The target is the AbiEi antitoxin N-terminal domain-containing protein, a transcriptional regulator from Pseudomonadota. The site is a largely hydrophobic, mostly helical surface with lysines around its rim.

Target sequence: MPEGAGFDQLDMVFQGLASLSPRKLMALLSNCRKVKVIRLFFVFADRHGHAWLKHLDKSKLDFGKGDRQLVKGGKIHPTYRITVPTEFVTMGQGSDDA

The starting design is a 93-residue minibinder: QEEEELEEIIEIFMRIIRAIIARIRRSRRTSNEDIQFALAVIALAFADFIVSNGYGDDDDDDDDDEEEDEDEMRSILRQLQEAYEVLRRILNQ

The predicted pose of the binder on its target:
Amino acid sequence: MPEGAGFDQLDMVFQGLASLSPRKLMALLSNCRKVKVIRLFFVFADRHGHAWLKHLDKSKLDFGKGDRQLVKGGKIHPTYRITVPTEFVTMGQGSDDA
Amino acid sequence: QEEEELEEIIEIFMRIIRAIIARIRRSRRTSNEDIQFALAVIALAFADFIVSNGYGDDDDDDDDDEEEDEDEMRSILRQLQEAYEVLRRILNQ
């Protein structure tokens, strides 16, 4: 499998997540024990800025420590400190991101 | 030990996705919120797939995807894509 596979699909799924229950989502995320998965979730969630995002309590989730590498040649996300393709380091809504 | 947790997490996601889709197919009055939650589970399953398949075998990371069969990985991707397409069609109705 190509190492970059799935990022565009993931972004597309997140773009469509307009109406989520924060409580159900927190329960789902709390069952996720992989630091990289939690970080990647929020990288893409932040890109779209849906209303439910501000109701998530990140302090209850384990983001781990230090920087994490997920892709070769990408950029480390300044907030979640995981490498992603460069286009996903910037916000994905309402701007001229190229 | 952690390998078992990785497989269990993916299996849990797939079980949840299949249960939600089955419920949506049986019900004529499925809320957009239920469909959106199923899509969130699919998003997490995609994220888990990316993490398991990604560059992360260096330092502080627990890289345990050597036990995964290539056919099993392709099957998981196919199931995720099928589930996504089903839910997208329902949302567009």

Its second helix lies along the site, with the first and third helices adding contacts at the edges. Nothing here has been measured: every structure and outcome is a computed prediction. Each variant carries edits to the template, meaning the best binder so far, and is compared with it.

Problem: Does the E5R variant bind the target better or worse than the template?

Solution: Neither; predicted binding is about the same. E5, on the binder's first helix, forms a salt bridge with target R33, while arginine finds no lasting partner. That bridge appears dispensable, and the template stays.

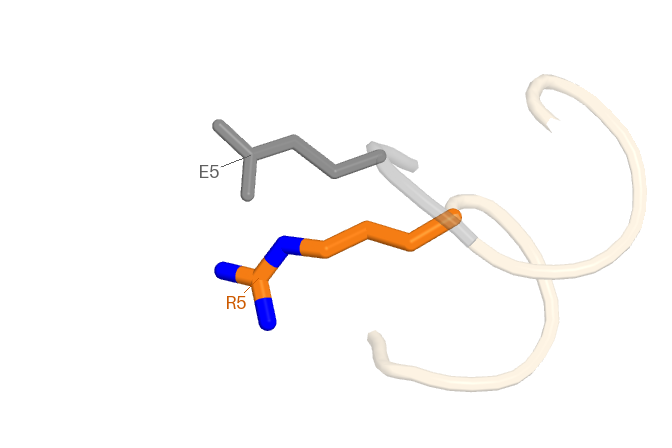
E5R, with the old binder laid onto the new pose and no target residue near enough to draw (in close-ups, old side chains are gray, new ones orange and target residues blue). The close-ups each come from a single predicted structure, whose polar contacts are dashed; only those that persist from model to model count as bonds in the text.

Problem: Is I50S harmful or helpful to the complex?

Solution: Very harmful, the prediction says. On the binder's second helix, I50 nestles among target G6, F7, L10, L40 and L70. With serine there, the binder can no longer be placed reliably. A small polar side chain probably leaves this greasy pocket unfilled.

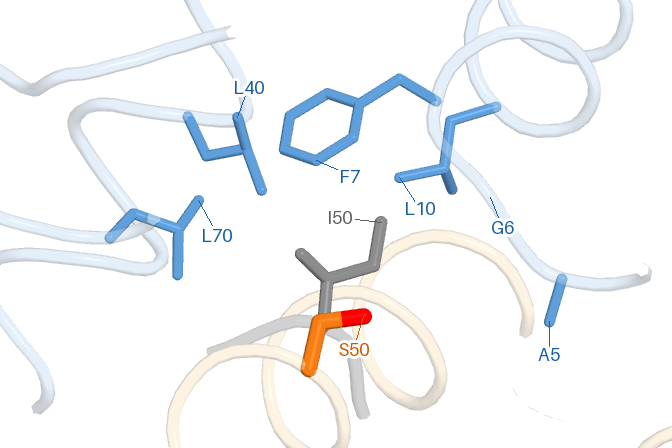
I50S with target A5, G6, F7, L10, L40 and L70.

Problem: Does F13Y strengthen or weaken the complex?

Solution: It strengthens the modelled complex greatly. F13, on the binder's first helix, grazes target L28, and tyrosine grazes C32 instead. Elsewhere, binder N32 gains a hydrogen bond to target S19, and binder F49 and V51 reach target A5 and L70, while binder L6 and S52 let go of target K34. The added hydroxyl may subtly reseat the binder, but its own faint contact doesn't explain the gain. This variant becomes the template.

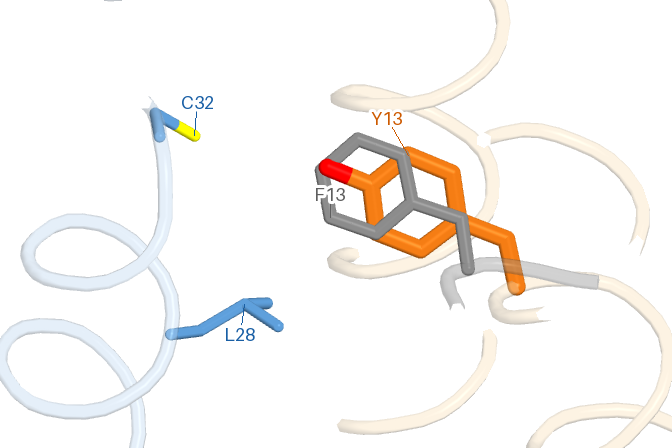
F13Y with target L28 and C32.

Problem: Does G54N/L77W make the binder bind better?

Solution: No, it is predicted to bind worse. In the loop after the binder's second helix, asparagine firms up glycine's light contact with target L70. On the third helix, tryptophan leans on target G6 and Q9, where leucine only brushed M1. Binder F46, F49 and N53 lose contacts nearby, so the bulky ring may be crowding them, though neither edit is isolated.

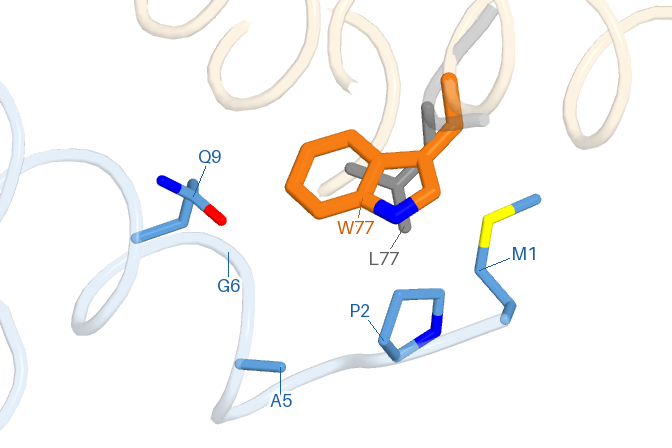
L77W with target M1, P2, A5, G6 and Q9.

Problem: Does Y84H compromise recognition of the target?

Solution: Yes, predicted recognition suffers. Both rings sit against target M12 and V13 from the binder's third helix, but binder F49, N53 and M73 lose their hold on the target's N-terminus. Smaller, more polar histidine may suit this patch less in this template, although its own partners are unchanged.

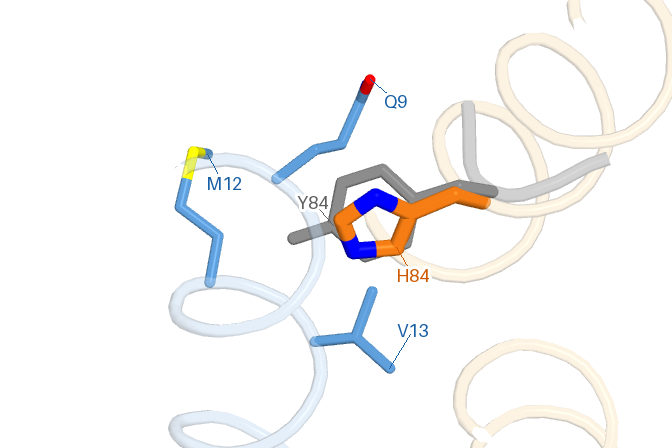
Y84H with target Q9, M12 and V13.

Problem: Would A47T/G54N bind better or worse than the template?

Solution: Much worse, by prediction. Midway along the binder's second helix, A47 lightly touches target L10, V37 and L40, whereas threonine presses against V37, L40 and F41. Binder N54 meets target F7 and L70. Farther off, binder N32 and Q36 lose hydrogen bonds to target S19 and G16. Extra bulk under the helix may disturb its seating, but either edit could contribute.

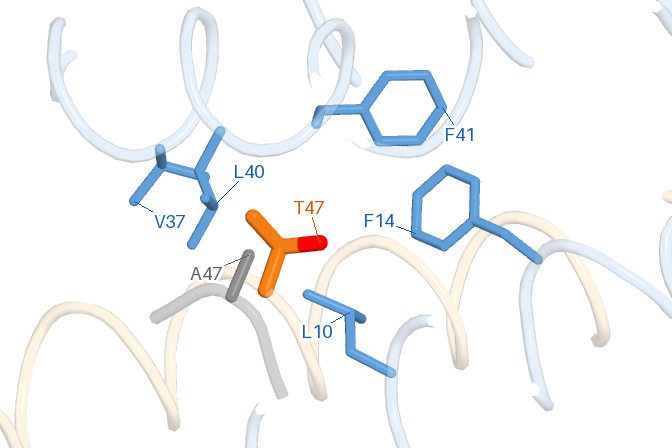
A47T with target L10, F14, V37, L40 and F41.

Problem: Does A47T/Y84H help or harm the complex?

Solution: It harms the predicted complex. Binder T47 again meets target V37, L40 and F41, and H84 keeps tyrosine's partners. Binder L44 parts from target L29, and F49 and N53 from the target's N-terminus. Y84H already does worse alone, so threonine's share is unclear.

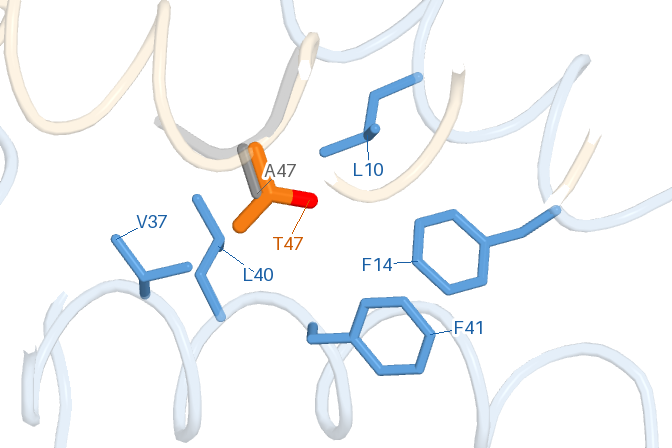
A47T beside target L10, F14, V37, L40 and F41.

Problem: Does V41I/A47T strengthen or weaken the complex?

Solution: It weakens the computed complex sharply. On the binder's second helix, isoleucine keeps valine's contact with target L28, while threonine pushes against the same hydrophobic residues as before. The binder moves on the target, and its N32 and Q36 lose their hydrogen bonds to target S19 and G16. Together, the larger side chains may overfill this face.

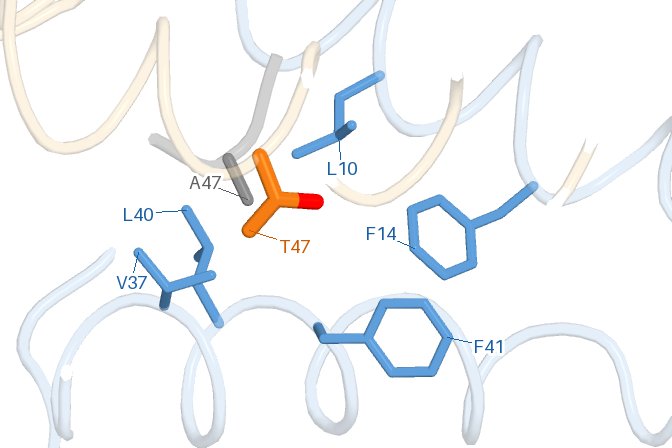
The A47T edit with target L10, F14, V37, L40 and F41.

Problem: Does F37A/F46L improve binding?

Solution: No, predicted binding stays about the same. Both edits remove rings from the binder's second helix. Alanine gives up F37's contacts with target K24 and L28 and just skims L20. Leucine keeps F46's contacts with target Q9 and L10 but misses V13, which binder L39 picks up. Neither ring seems essential, though the edits could offset each other. The template is unchanged.

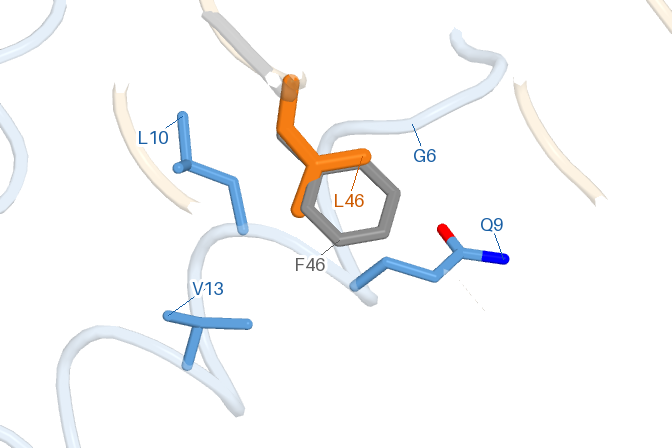
F46L with target G6, Q9, L10 and V13.

Problem: Does A40E compromise recognition?

Solution: Yes, severely in the model. A40, on the binder's second helix, rests against target L20. Glutamate reaches on to target K24 and L25 and hydrogen-bonds to the backbone of S21 and L25. However, the binder is displaced, its N32 loses target S19, and its Q36 loses target G16 and L17. The new bonds probably cannot repay forcing a long, charged side chain among leucines.

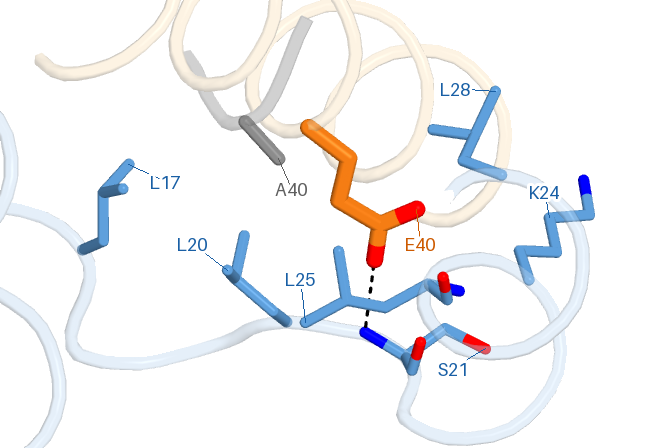
A40E with target L17, L20, S21, K24, L25 and L28.

Problem: Is D61L/Y84H a better or worse binder than the template?

Solution: Worse; predicted binding drops. Position 61, in the binder's acidic loop, makes no persistent contact as either residue. Binder H84 still lies against target M12 and V13, while F49 and N53 lose target A5 and P2. This resembles Y84H alone, with no sign of rescue by leucine.

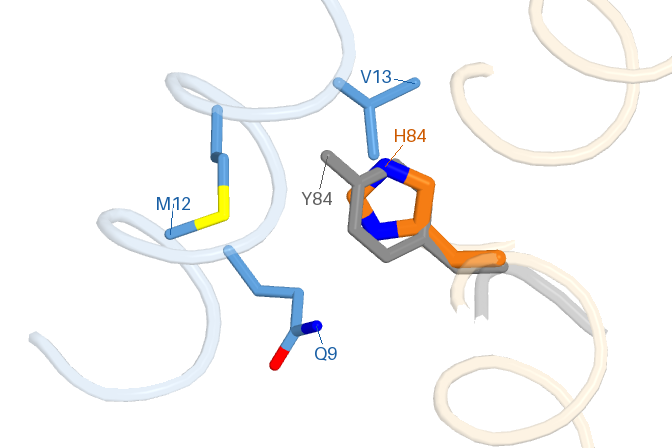
Y84H beside target Q9, M12 and V13.

Problem: Is S27A harmful or helpful?

Solution: Harmful, according to the model. In the loop between the binder's first two helices, neither serine nor alanine engages the target. Binder F49, N53 and M73 nevertheless release the target's N-terminus. The contacts don't explain this distant effect.

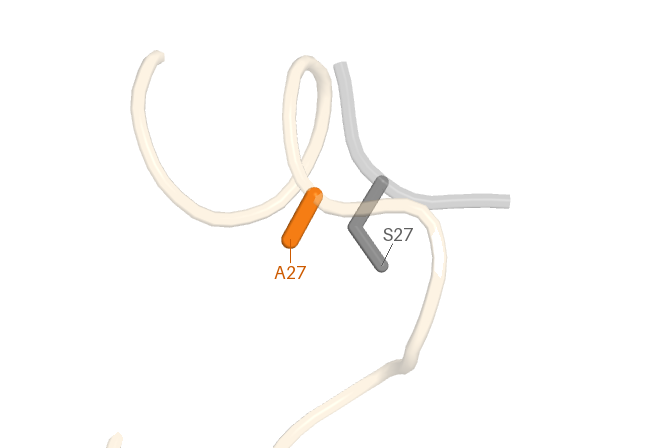
S27A, with no target residue close enough to draw.

Problem: Does G54N/L91R strengthen or weaken the complex?

Solution: It strengthens the predicted complex. Binder N54 now hydrogen-bonds to the backbone of target E3 and nestles against E3 and L70, although neighbouring Y55 loses its backbone bond to L70. Near the end of the binder's third helix, R91 brushes target G16, where leucine had no regular partner. Asparagine's bond is a plausible contributor, but G54N also appears in losing pairs, so the credit stays shared. Both edits join F13Y in the template.

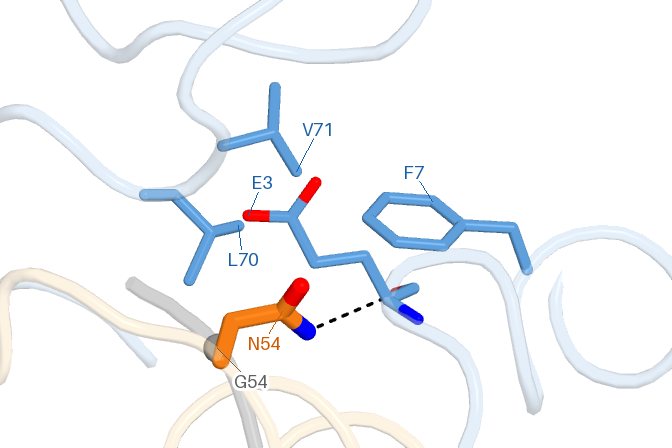
G54N with target E3, F7, L70 and V71.

Problem: Does I16R/L77W make the binder bind better?

Solution: No, it is expected to bind far worse. On the binder's first helix, arginine grazes target L28, while isoleucine stayed clear of the target. Binder W77 again leans on target G6 and Q9, and F46, F49 and N53 again lose target L10, A5 and P2. The repeat suggests crowding by tryptophan, though arginine might also unsettle the binder's fold.

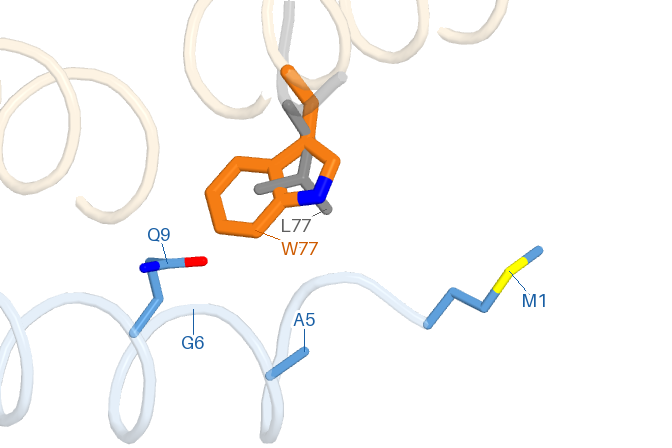
L77W with target M1, A5, G6 and Q9.

Problem: Does F37N/L44M compromise recognition of the target?

Solution: Yes, predicted recognition falls steeply. On the binder's second helix, asparagine keeps F37's contact with target K24 but loses L28. Methionine retains L44's partners, target L28, L29 and F41, and adds C32. Binder N32 and Q36 lose their hydrogen bonds to target S19 and G16. Since F37A is tolerated alongside F46L, asparagine's polarity or methionine's shape seems a likelier cause than the missing ring.

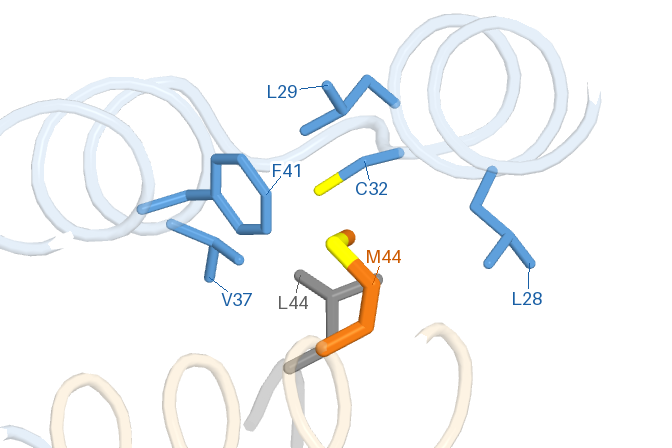
L44M with target L28, L29, C32, V37 and F41.

Problem: Does A47T alone bind better or worse than the template?

Solution: Worse; computed binding drops. Threonine turns alanine's light touches into close contact with target V37, L40 and F41, but binder F46, F49 and N53 lose target L10, A5 and P2. This isolates a cost for A47T, probably from wedging a branched, hydroxyl-bearing side chain into a tight nonpolar space.

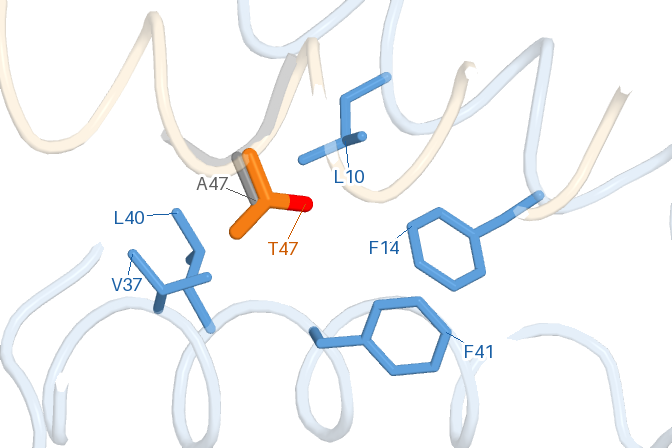
A47T with target L10, F14, V37, L40 and F41 around it.

Problem: Does F46M harm or help the complex?

Solution: Neither; the prediction is roughly neutral. Methionine covers target Q9, L10 and V13 as phenylalanine does, though binder L44 loses target F41. As F46L hinted, a sizeable nonpolar side chain seems sufficient here. The template keeps F46.

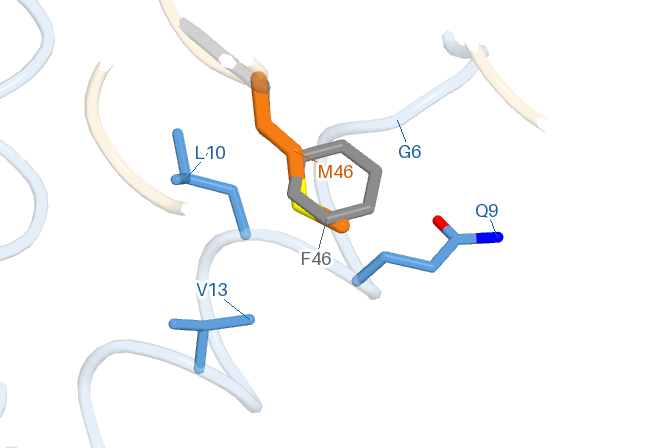
F46M with target G6, Q9, L10 and V13.

Problem: On the current template, does Y84H strengthen or weaken the complex?

Solution: It does neither in the model. Histidine keeps target M12 and V13, and this time the binder holds on to the target's N-terminus. Perhaps G54N/L91R steadies the interface enough to absorb the edit. The template keeps Y84.

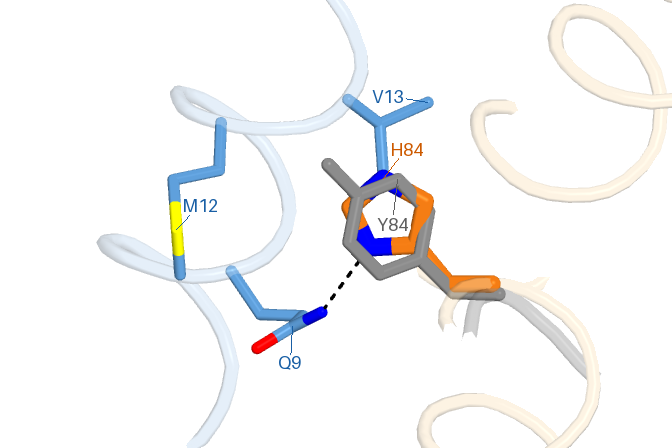
The Y84H edit with target Q9, M12 and V13.

Problem: Does V41I/A47T improve binding on the current template?

Solution: No, predicted binding is worse. Binder I41 still meets target L28, and T47 presses on target V37, L40 and F41. Binder D57 and R91 gain contacts at the edges, but L44, F46 and N53 lose target L29, L10 and M1. Isoleucine apparently cannot offset threonine's cost.

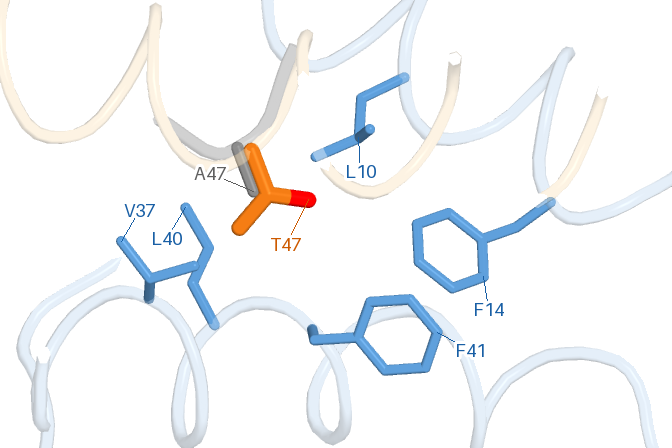
A47T near target L10, F14, V37, L40 and F41.

The best design overall is F13Y/G54N/L91R, predicted to bind far better than the start, with a confidently modelled interface.

Final sequence: QEEEELEEIIEIYMRIIRAIIARIRRSRRTSNEDIQFALAVIALAFADFIVSNNYGDDDDDDDDDEEEDEDEMRSILRQLQEAYEVLRRIRNQ

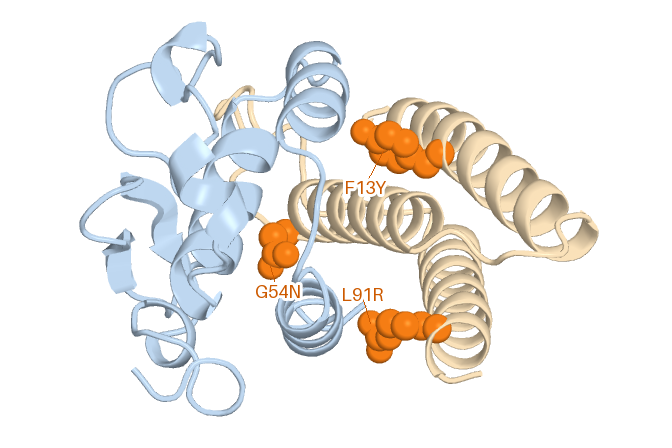
The final complex, with the target pale blue, the binder pale orange and side chains that differ from the start as orange spheres.

The predictions favor a binder whose second helix fits this hydrophobic surface closely. Binder position 50 needs a substantial nonpolar side chain, here isoleucine, for the pocket lined by target F7, L10 and L40. Binder V41, L44 and V51 extend that packing, while positions 40 and 47 do best as alanine. Position 46 accepts phenylalanine or methionine, and leucine when paired with F37A. Tyrosine is the safer choice at 84.

Around this core, the predictions favor tyrosine at binder position 13 and the N54/R91 pair. They also favor preserving the hydrogen bonds from binder N32 and Q36 to target S19 and G16, and the contacts of binder F49 and N53 with the target's N-terminus, since weaker variants repeatedly lose one set or the other.

The binder edits to avoid are I50S, A40E, A47T and, less explicably, S27A, along with F37N/L44M and the pairs containing L77W. On this target, a bigger side chain that adds contacts of its own often comes with losses elsewhere and weaker predicted binding.